# Fitting an antibody Fv around the tryptophan of peptidase inhibitor I78

A lone tryptophan sits on a strand of peptidase inhibitor I78 from *Sphingomonas*, in a site that also takes in a methionine-rich loop and the start of a helix. Our binder is an antibody Fv modelled against that surface. The structures and binding outcomes here are all predictions, with no measurement behind them.

Target sequence: MMKLMAMGIGAALLGACATVGPAAPAGGTCSNDNLQQFVGQAATAEVGAQILSTSGAKTLQWVAAGMMVTMEFRADRVRVQLDEQNRIQRVTCG

Starting Fv: VH: EVQLVESGGGLVKPGGSLRLSCAASGFTFSDYYMHWVRQTPEKRLEWVATISDDGSDTYFPDSVKGRFTISRDNAKNSLYLQMNSLRAEDTAVYYCARDLDPTIEGGVHAMDVWGQGTTVTVSS VL: DIVMTQTPLSLSVTPGQPASISCKSSQRLYKLDEGIQLNWYLQKPGQSPQLLIYYAPILASGVPDRFSGSGSGTDFTLKISRVEAEDVGVYYCMQALEYPYTFGGGTKVEIK

This is the structural model for those sequences.
Amino acid sequence: MMKLMAMGIGAALLGACATVGPAAPAGGTCSNDNLQQFVGQAATAEVGAQILSTSGAKTLQWVAAGMMVTMEFRADRVRVQLDEQNRIQRVTCG
Amino acid sequence: EVQLVESGGGLVKPGGSLRLSCAASGFTFSDYYMHWVRQTPEKRLEWVATISDDGSDTYFPDSVKGRFTISRDNAKNSLYLQMNSLRAEDTAVYYCARDLDPTIEGGVHAMDVWGQGTTVTVSS
Amino acid sequence: DIVMTQTPLSLSVTPGQPASISCKSSQRLYKLDEGIQLNWYLQKPGQSPQLLIYYAPILASGVPDRFSGSGSGTDFTLKISRVEAEDVGVYYCMQALEYPYTFGGGTKVEIK
Repeated sequence: MMKLMAMGIGAALLGACATVGPAAPAGGTCSNDNLQQFVGQAATAEVGAQILSTSGAKTLQWVAAGMMVTMEFRADRVRVQLDEQNRIQRVTCG
Repeated sequence: EVQLVESGGGLVKPGGSLRLSCAASGFTFSDYYMHWVRQTPEKRLEWVATISDDGSDTYFPDSVKGRFTISRDNAKNSLYLQMNSLRAEDTAVYYCARDLDPTIEGGVHAMDVWGQGTTVTVSS
Repeated sequence: DIVMTQTPLSLSVTPGQPASISCKSSQRLYKLDEGIQLNWYLQKPGQSPQLLIYYAPILASGVPDRFSGSGSGTDFTLKISRVEAEDVGVYYCMQALEYPYTFGGGTKVEIK
């Protein structure tokens, strides 16, 4: 179900030698690189979008304090654990 | 710019029919669940219908089930609400609304973009 | 159907002061692996509703951090830490746990 995200250019995708690059590598394998920068930030839709872009994950799951989640590992998902003040406590692929 | 624009509202007699349209632009329409929500003259908000991204699933409250049909045309970026057997209590401003970004997990339904609304008045 | 009860019905606030709006549901809005299924909307005068908070507590795009959502079980709160003139309007909570989705009756916030 993942489609190329159009940042105003996506609809004009070209064939070989295209100068229009693909959208950010959304929908790929999640990387834990550079996710520590988000710890302490407020839980907002904008920060969520930044986490998706930075991690390369396909989907994001918000995990509120005390929320029960499955132990299933998903290589294409980033999980964002919130503390009791709804600030980001941890950002981890899985 | 993400936009939703409703049309098709008007004055209709009880028992009549009306078809609402919603033109979507600025986003990949086929990726999103869509909703209709109405606001009564008393300013109450009432969910009216939901349709899945490919149109295969539709949902309605009992108050409109069997009278209203929701549909979409992804090639035309358009959402529709067919309203039949209209009653005075269907009088409201009708909004189309886009569901939350599908990259957020959890099957969540929140209406993150709303149109400006179109007014339906059902009166003798 | 899940009944959503908002209090107060209206609230008159001095600019710069905090405001707090309560929303109570007739059943728990929590779902395993999905969290709290409670959203908040603001309808400013003459405008359509706009999303403020989803999954209580996630702030929607462009919503300033003076807004916050909290709660669990059946009791939920929207707080505005310092009310500004642009915050005037009617606030609605909505449950998205199960069909039919239902809204609270609204809380009108105005500046005195």

Binder residues carry H: or L: for the heavy or light chain, and target residues have no prefix. Numbering runs sequentially along each chain rather than by an antibody scheme.

Three loops make most of the starting interface. CDR-H3 lies along the T59–W62 strand, with H:E105 reaching R74 and R77. CDR-L1 meets the M67–T70 loop, while CDR-L2 covers A43–A45 and touches W62. Each step modifies the parent, the best design so far.

## Step 1: H:T103→M and L:I58→L

For the variant with H:T103→M and L:I58→L, predicted affinity declines sharply, so the parent stays. There, H:T103 makes a backbone hydrogen bond with L60, and L:I58 rests against A43, T44 and W62. The variant cannot be placed reliably on the target. Either position may need its β-branched shape, but we cannot apportion the blame.

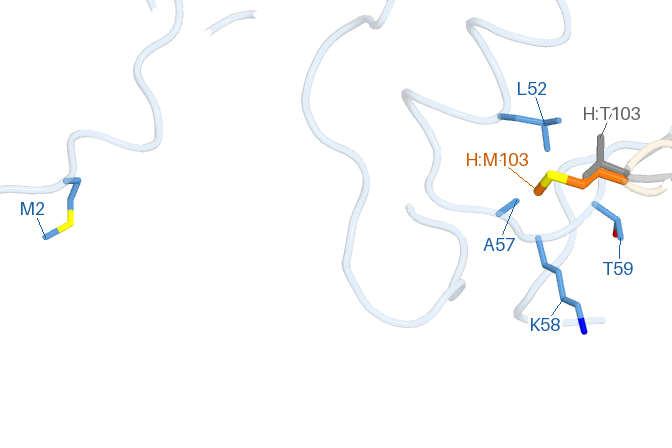
H:T103→M with M2, L52, A57, K58 and T59, showing the old side chain in gray, the new one in orange and target residues in blue. Dashes in these pictures mark polar contacts in a single prediction; the text goes by what most predictions agree on, which may be fewer bonds.

## Step 2: H:D31→G

With H:D31→G in place, the Fv is expected to bind about as well as the parent, which we keep. Neither residue at this CDR-H1 position makes a lasting target contact, so the carboxylate seems to contribute little.

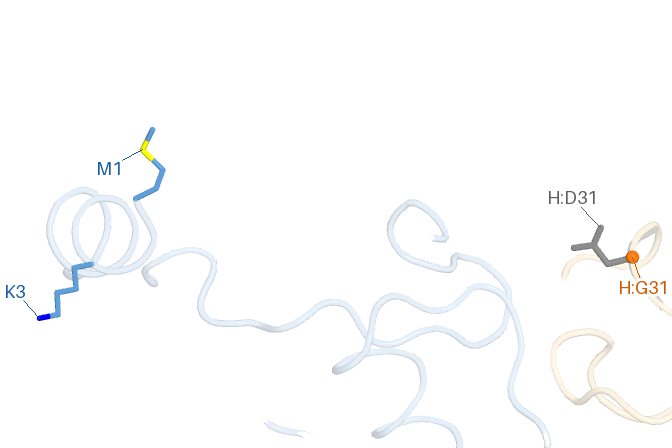
H:D31→G, shown with target residues M1 and K3.

## Step 3: L:Y30→M

Our model suggests that L:Y30→M has little effect on recognition, and the parent stays. The CDR-L1 tyrosine lies against M67 and hydrogen-bonds to the M68 backbone. Methionine keeps neither interaction, although L:L32 picks up contact with T70. Either that compensates, or the tyrosine is worth less than its contacts suggest.

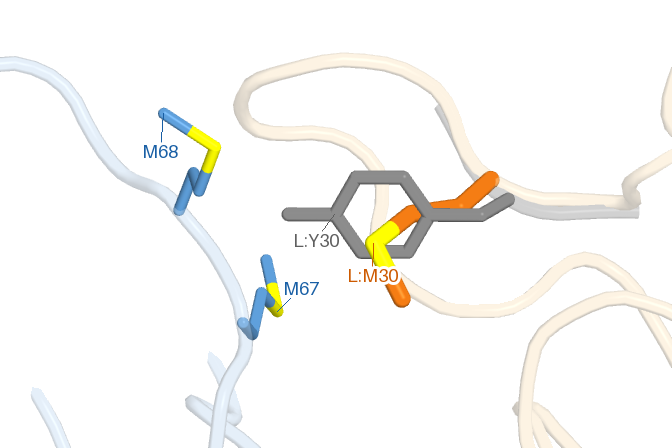
L:Y30→M beside target residues M67 and M68.

## Step 4: H:I104→P

The H:I104→P variant is predicted to bind far more weakly than the parent and is dropped. Isoleucine sits against L60, whereas with proline no dependable binding geometry emerges. Both neighbours, H:T103 and H:E105, bond to the L60 backbone in the parent, so I suspect the rigid ring distorts that pairing.

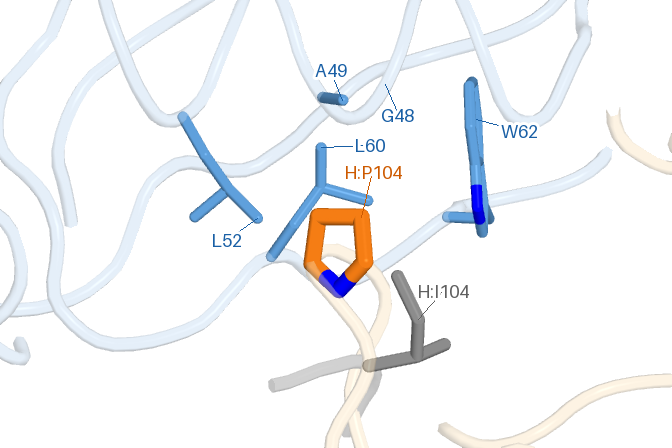
H:I104→P laid onto the parent's pose, with target residues G48, A49, L52, L60 and W62.

## Step 5: L:A60→Y and L:S61→D

The form with L:A60→Y and L:S61→D performs worse than the parent in the prediction and is set aside. Both CDR-L2 positions only graze the helix at A45 and E46, and the replacements do no more. The Fv shifts, gaining a bond from the L:P57 backbone to N86 but losing that from L:G62 to E46. Tyrosine's bulk or an acid near E46 could be responsible.

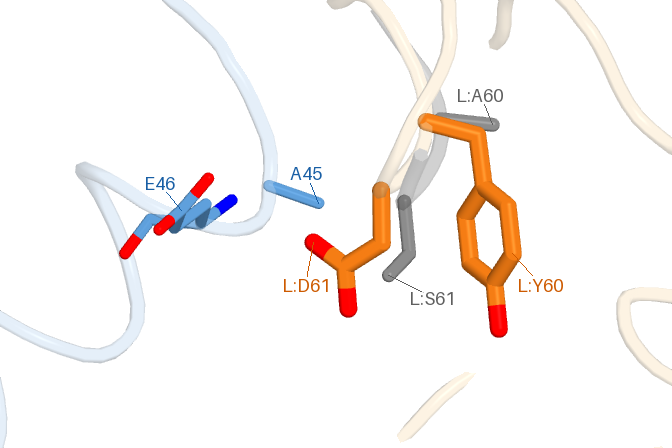
L:A60→Y and L:S61→D with target residues A45 and E46.

## Step 6: H:I104→F and L:L59→S

As a result of H:I104→F and L:L59→S, computed affinity decreases, and neither is kept. Phenylalanine reaches W62 as well as L60, while serine preserves the backbone bonds to A43 and A45 and the contact with T44. The pose moves, bringing L:D33 against V69 and L:Y54 against A45. These added contacts do not explain the decline.

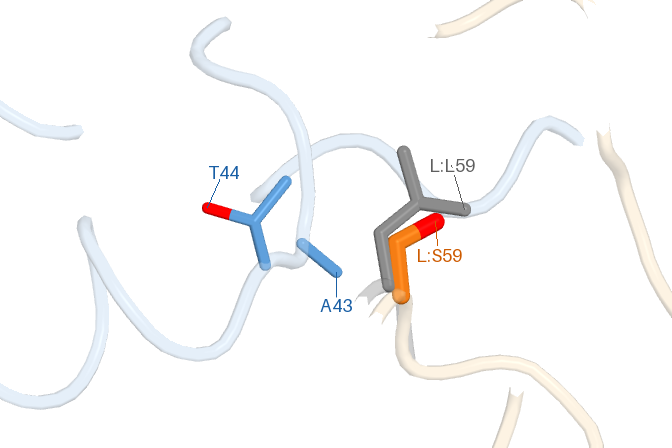
L:L59→S beside target residues A43 and T44.

## Step 7: L:D33→T and L:Y55→W

For the variant with L:D33→T and L:Y55→W, predicted affinity holds roughly steady, so the parent remains. The CDR-L1 aspartate hydrogen-bonds with Q61, M68 and T70 and forms a salt bridge with R79; threonine merely leans on V69 and T70. In CDR-L2, tryptophan meets W62 and M67 where tyrosine has no stable contact. New hydrophobic packing may offset the lost polar network.

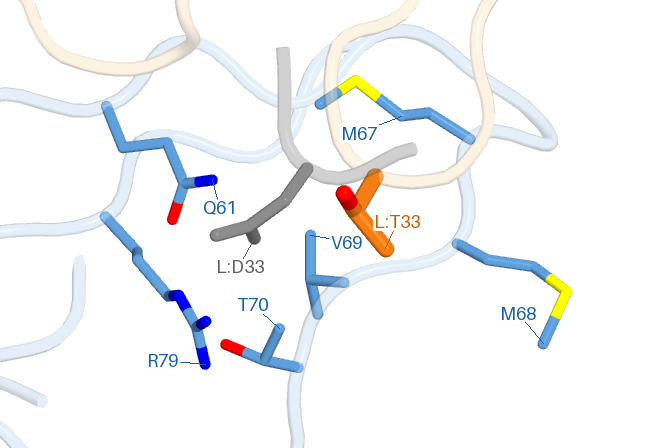
L:D33→T among target residues Q61, M67, M68, V69, T70 and R79.

## Step 8: H:E105→P and L:E34→D

With H:E105→P and L:E34→D in place, the Fv is expected to bind worse, and we keep the parent. Proline still touches the T59–Q61 stretch but gives up the hydrogen bonds to T59 and L60 and the salt bridges to R74 and R77. As the pose shifts, H:I104 leaves L60 and L:L32 meets T70. Shortening L:E34 removes only a glancing contact with M67. Proline, with no carboxylate or backbone NH, is the likelier cause, though it is not tested alone.

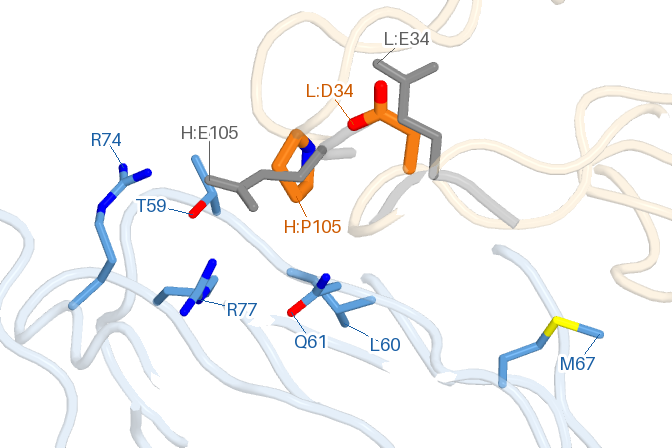
H:E105→P and L:E34→D with target residues T59, L60, Q61, M67, R74 and R77.

## Step 9: H:I104→V

Our model suggests that H:I104→V leaves recognition about the same, and isoleucine stays. The shorter valine only brushes L60 and W62. Close packing on L60 therefore seems dispensable, which fits a backbone explanation for the proline result at this position.

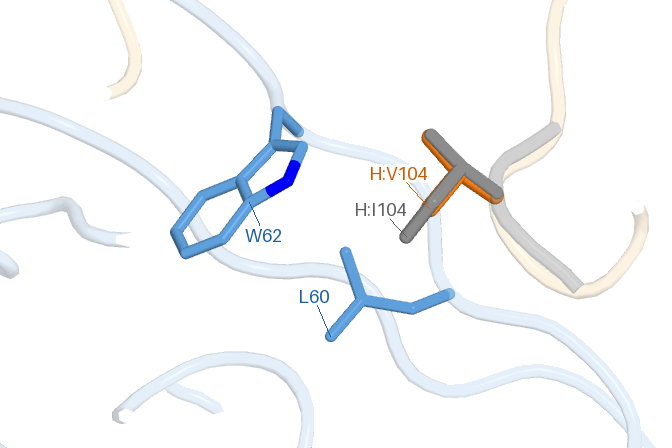
H:I104→V beside target residues L60 and W62.

## Step 10: L:L32→Y

The L:L32→Y variant is predicted to bind more strongly than the parent and replaces it. Leucine contacts only M68, whereas tyrosine spans M68, V69 and T70, and the adjusted pose brings L:D33 against V69. A broad aromatic ring probably covers this loop better than a short aliphatic branch can.

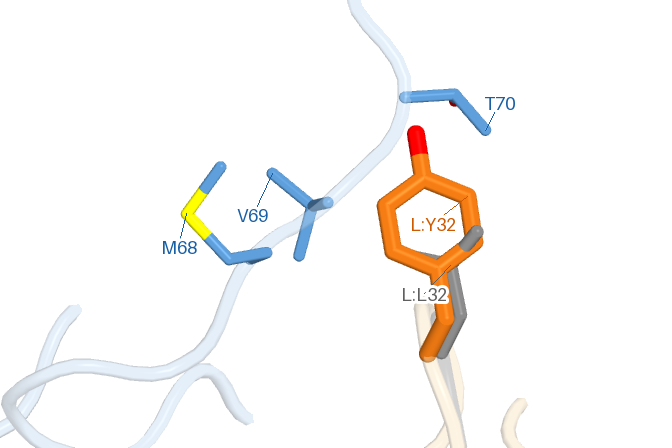
L:L32→Y with target residues M68, V69 and T70.

## Step 11: L:Y30→I

In the prediction, the L:Y30→I form performs on a par with the new parent and is not adopted. The contacts with M67 and M68 disappear again, while L:Y54 gains a hydrogen bond to W62. As with methionine, losing this tyrosine appears to cost little overall.

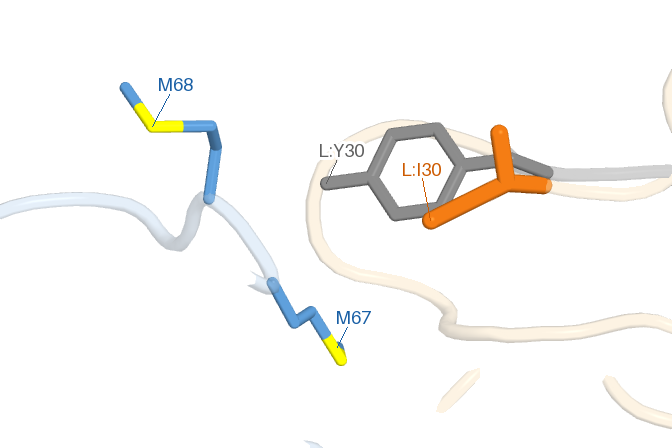
L:Y30→I beside target residues M67 and M68.

## Step 12: L:Y55→L

As a result of L:Y55→L, computed affinity increases, and the substitution joins L:Y32 in the parent. Tyrosine only skims W62; leucine settles against it, and neighbouring L:Y54 gains a hydrogen bond to the same residue. The smaller nonpolar side chain probably fits the indole more closely.

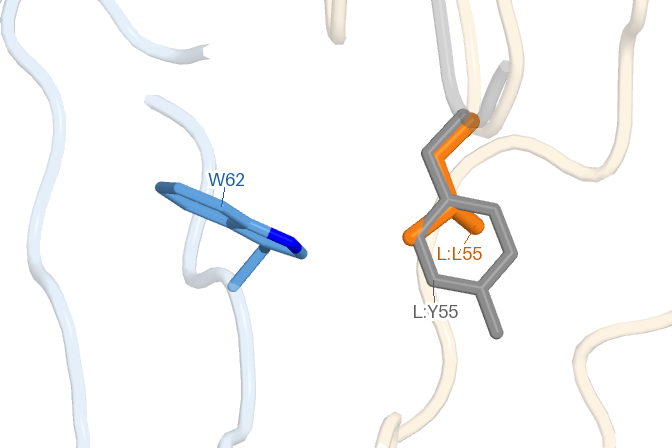
L:Y55→L beside target residue W62.

## Step 13: H:T103→Y and L:D33→G

For the variant with H:T103→Y and L:D33→G, predicted affinity falls steeply, and both are discarded. H:Y103 retains the backbone bond with L60. Glycine keeps the main-chain bonds to Q61 and M68 but loses the side-chain interactions with Q61, V69, T70 and R79, and L:Y32 also lets go of V69 and T70. That points toward the glycine, although the heavy-chain substitution may contribute.

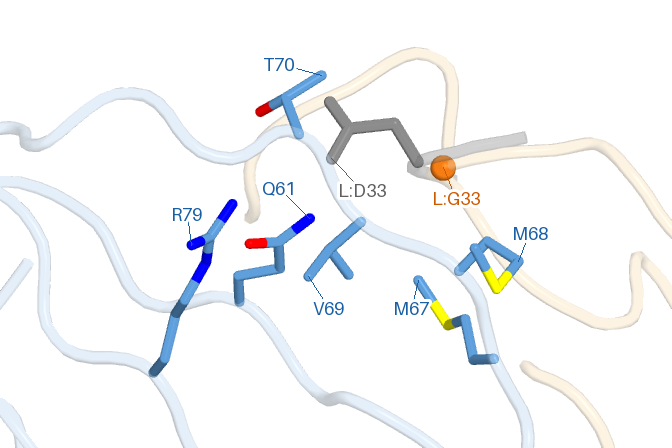
L:D33→G among target residues Q61, M67, M68, V69, T70 and R79.

## Step 14: H:G106→L

With H:G106→L in place, the Fv is expected to bind worse, so the parent stands. Neither residue holds a contact with the target, and adjacent H:E105 loses its hydrogen bond and packing with T59. In this version of CDR-H3, leucine seems to disturb its neighbour without finding a surface of its own.

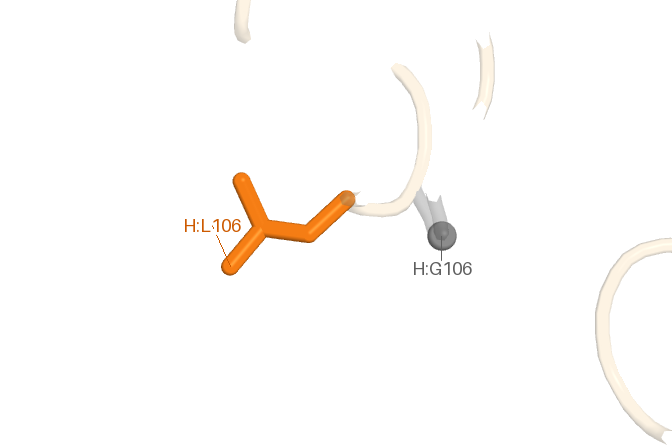
H:G106→L, with no target residue near enough to be drawn.

## Step 15: H:L100→P and H:G106→L

Our model suggests that H:L100→P together with H:G106→L enhances recognition, and both are carried forward. Position H:100 makes no stable target contact before or after, yet H:L106 now lies against T59 and Q61 and pairs its backbone with L60.

The loop resettles along the strand. H:T103 moves its backbone bond from L60 to T59, H:I104 gains one with L60, and H:E105 leaves T59 to hydrogen-bond with W62. Only the proline distinguishes this variant from the previous one, so I infer that it shapes the loop to present the leucine. Its effect alone is untested.

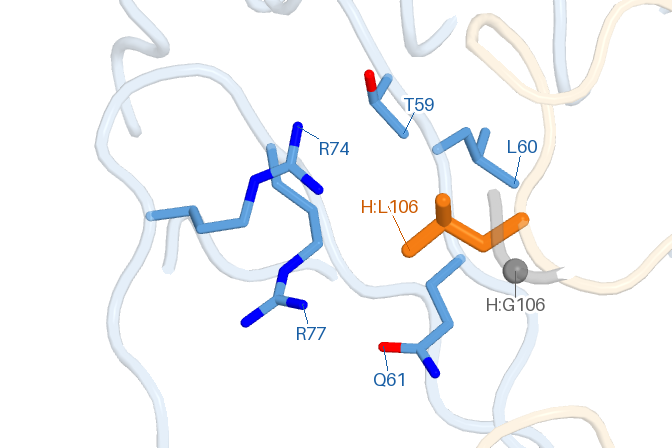
H:G106→L with target residues T59, L60, Q61, R74 and R77.

## The resulting design

The best design combines L:L32→Y, L:Y55→L, H:L100→P and H:G106→L. It is predicted to bind far better than the starting Fv, and its interface is modelled with confidence.

Final Fv: VH: EVQLVESGGGLVKPGGSLRLSCAASGFTFSDYYMHWVRQTPEKRLEWVATISDDGSDTYFPDSVKGRFTISRDNAKNSLYLQMNSLRAEDTAVYYCARDPDPTIELGVHAMDVWGQGTTVTVSS VL: DIVMTQTPLSLSVTPGQPASISCKSSQRLYKYDEGIQLNWYLQKPGQSPQLLIYLAPILASGVPDRFSGSGSGTDFTLKISRVEAEDVGVYYCMQALEYPYTFGGGTKVEIK

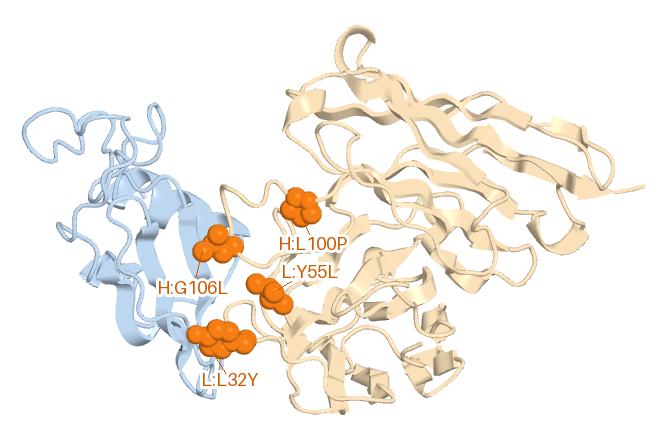
The whole final complex, with the target in pale blue, the binder in pale orange and side chains that differ from the start as orange spheres.

## What this target wants from a binder

Along the T59–W62 strand, the predictions favor backbone pairing from CDR-H3, with isoleucine or valine at H:104 and leucine at H:106 when H:P100 accompanies it. Around W62 they favor aliphatic packing from L:L55 and L:I58, while the L:L59 backbone holds A43 and A45. On the M67–T70 loop they favor an aromatic ring at L:32 beside a side chain at L:33 that reaches V69 and T70, with aspartate adding hydrogen bonds. L:30 and H:31 tolerate the replacements tried.

The predictions argue against proline at H:104 and against H:L106 without its partner. On the weaker evidence of paired substitutions, they also discourage proline at H:105, glycine at L:33, larger residues at H:103, and the changes tried across L:58–61.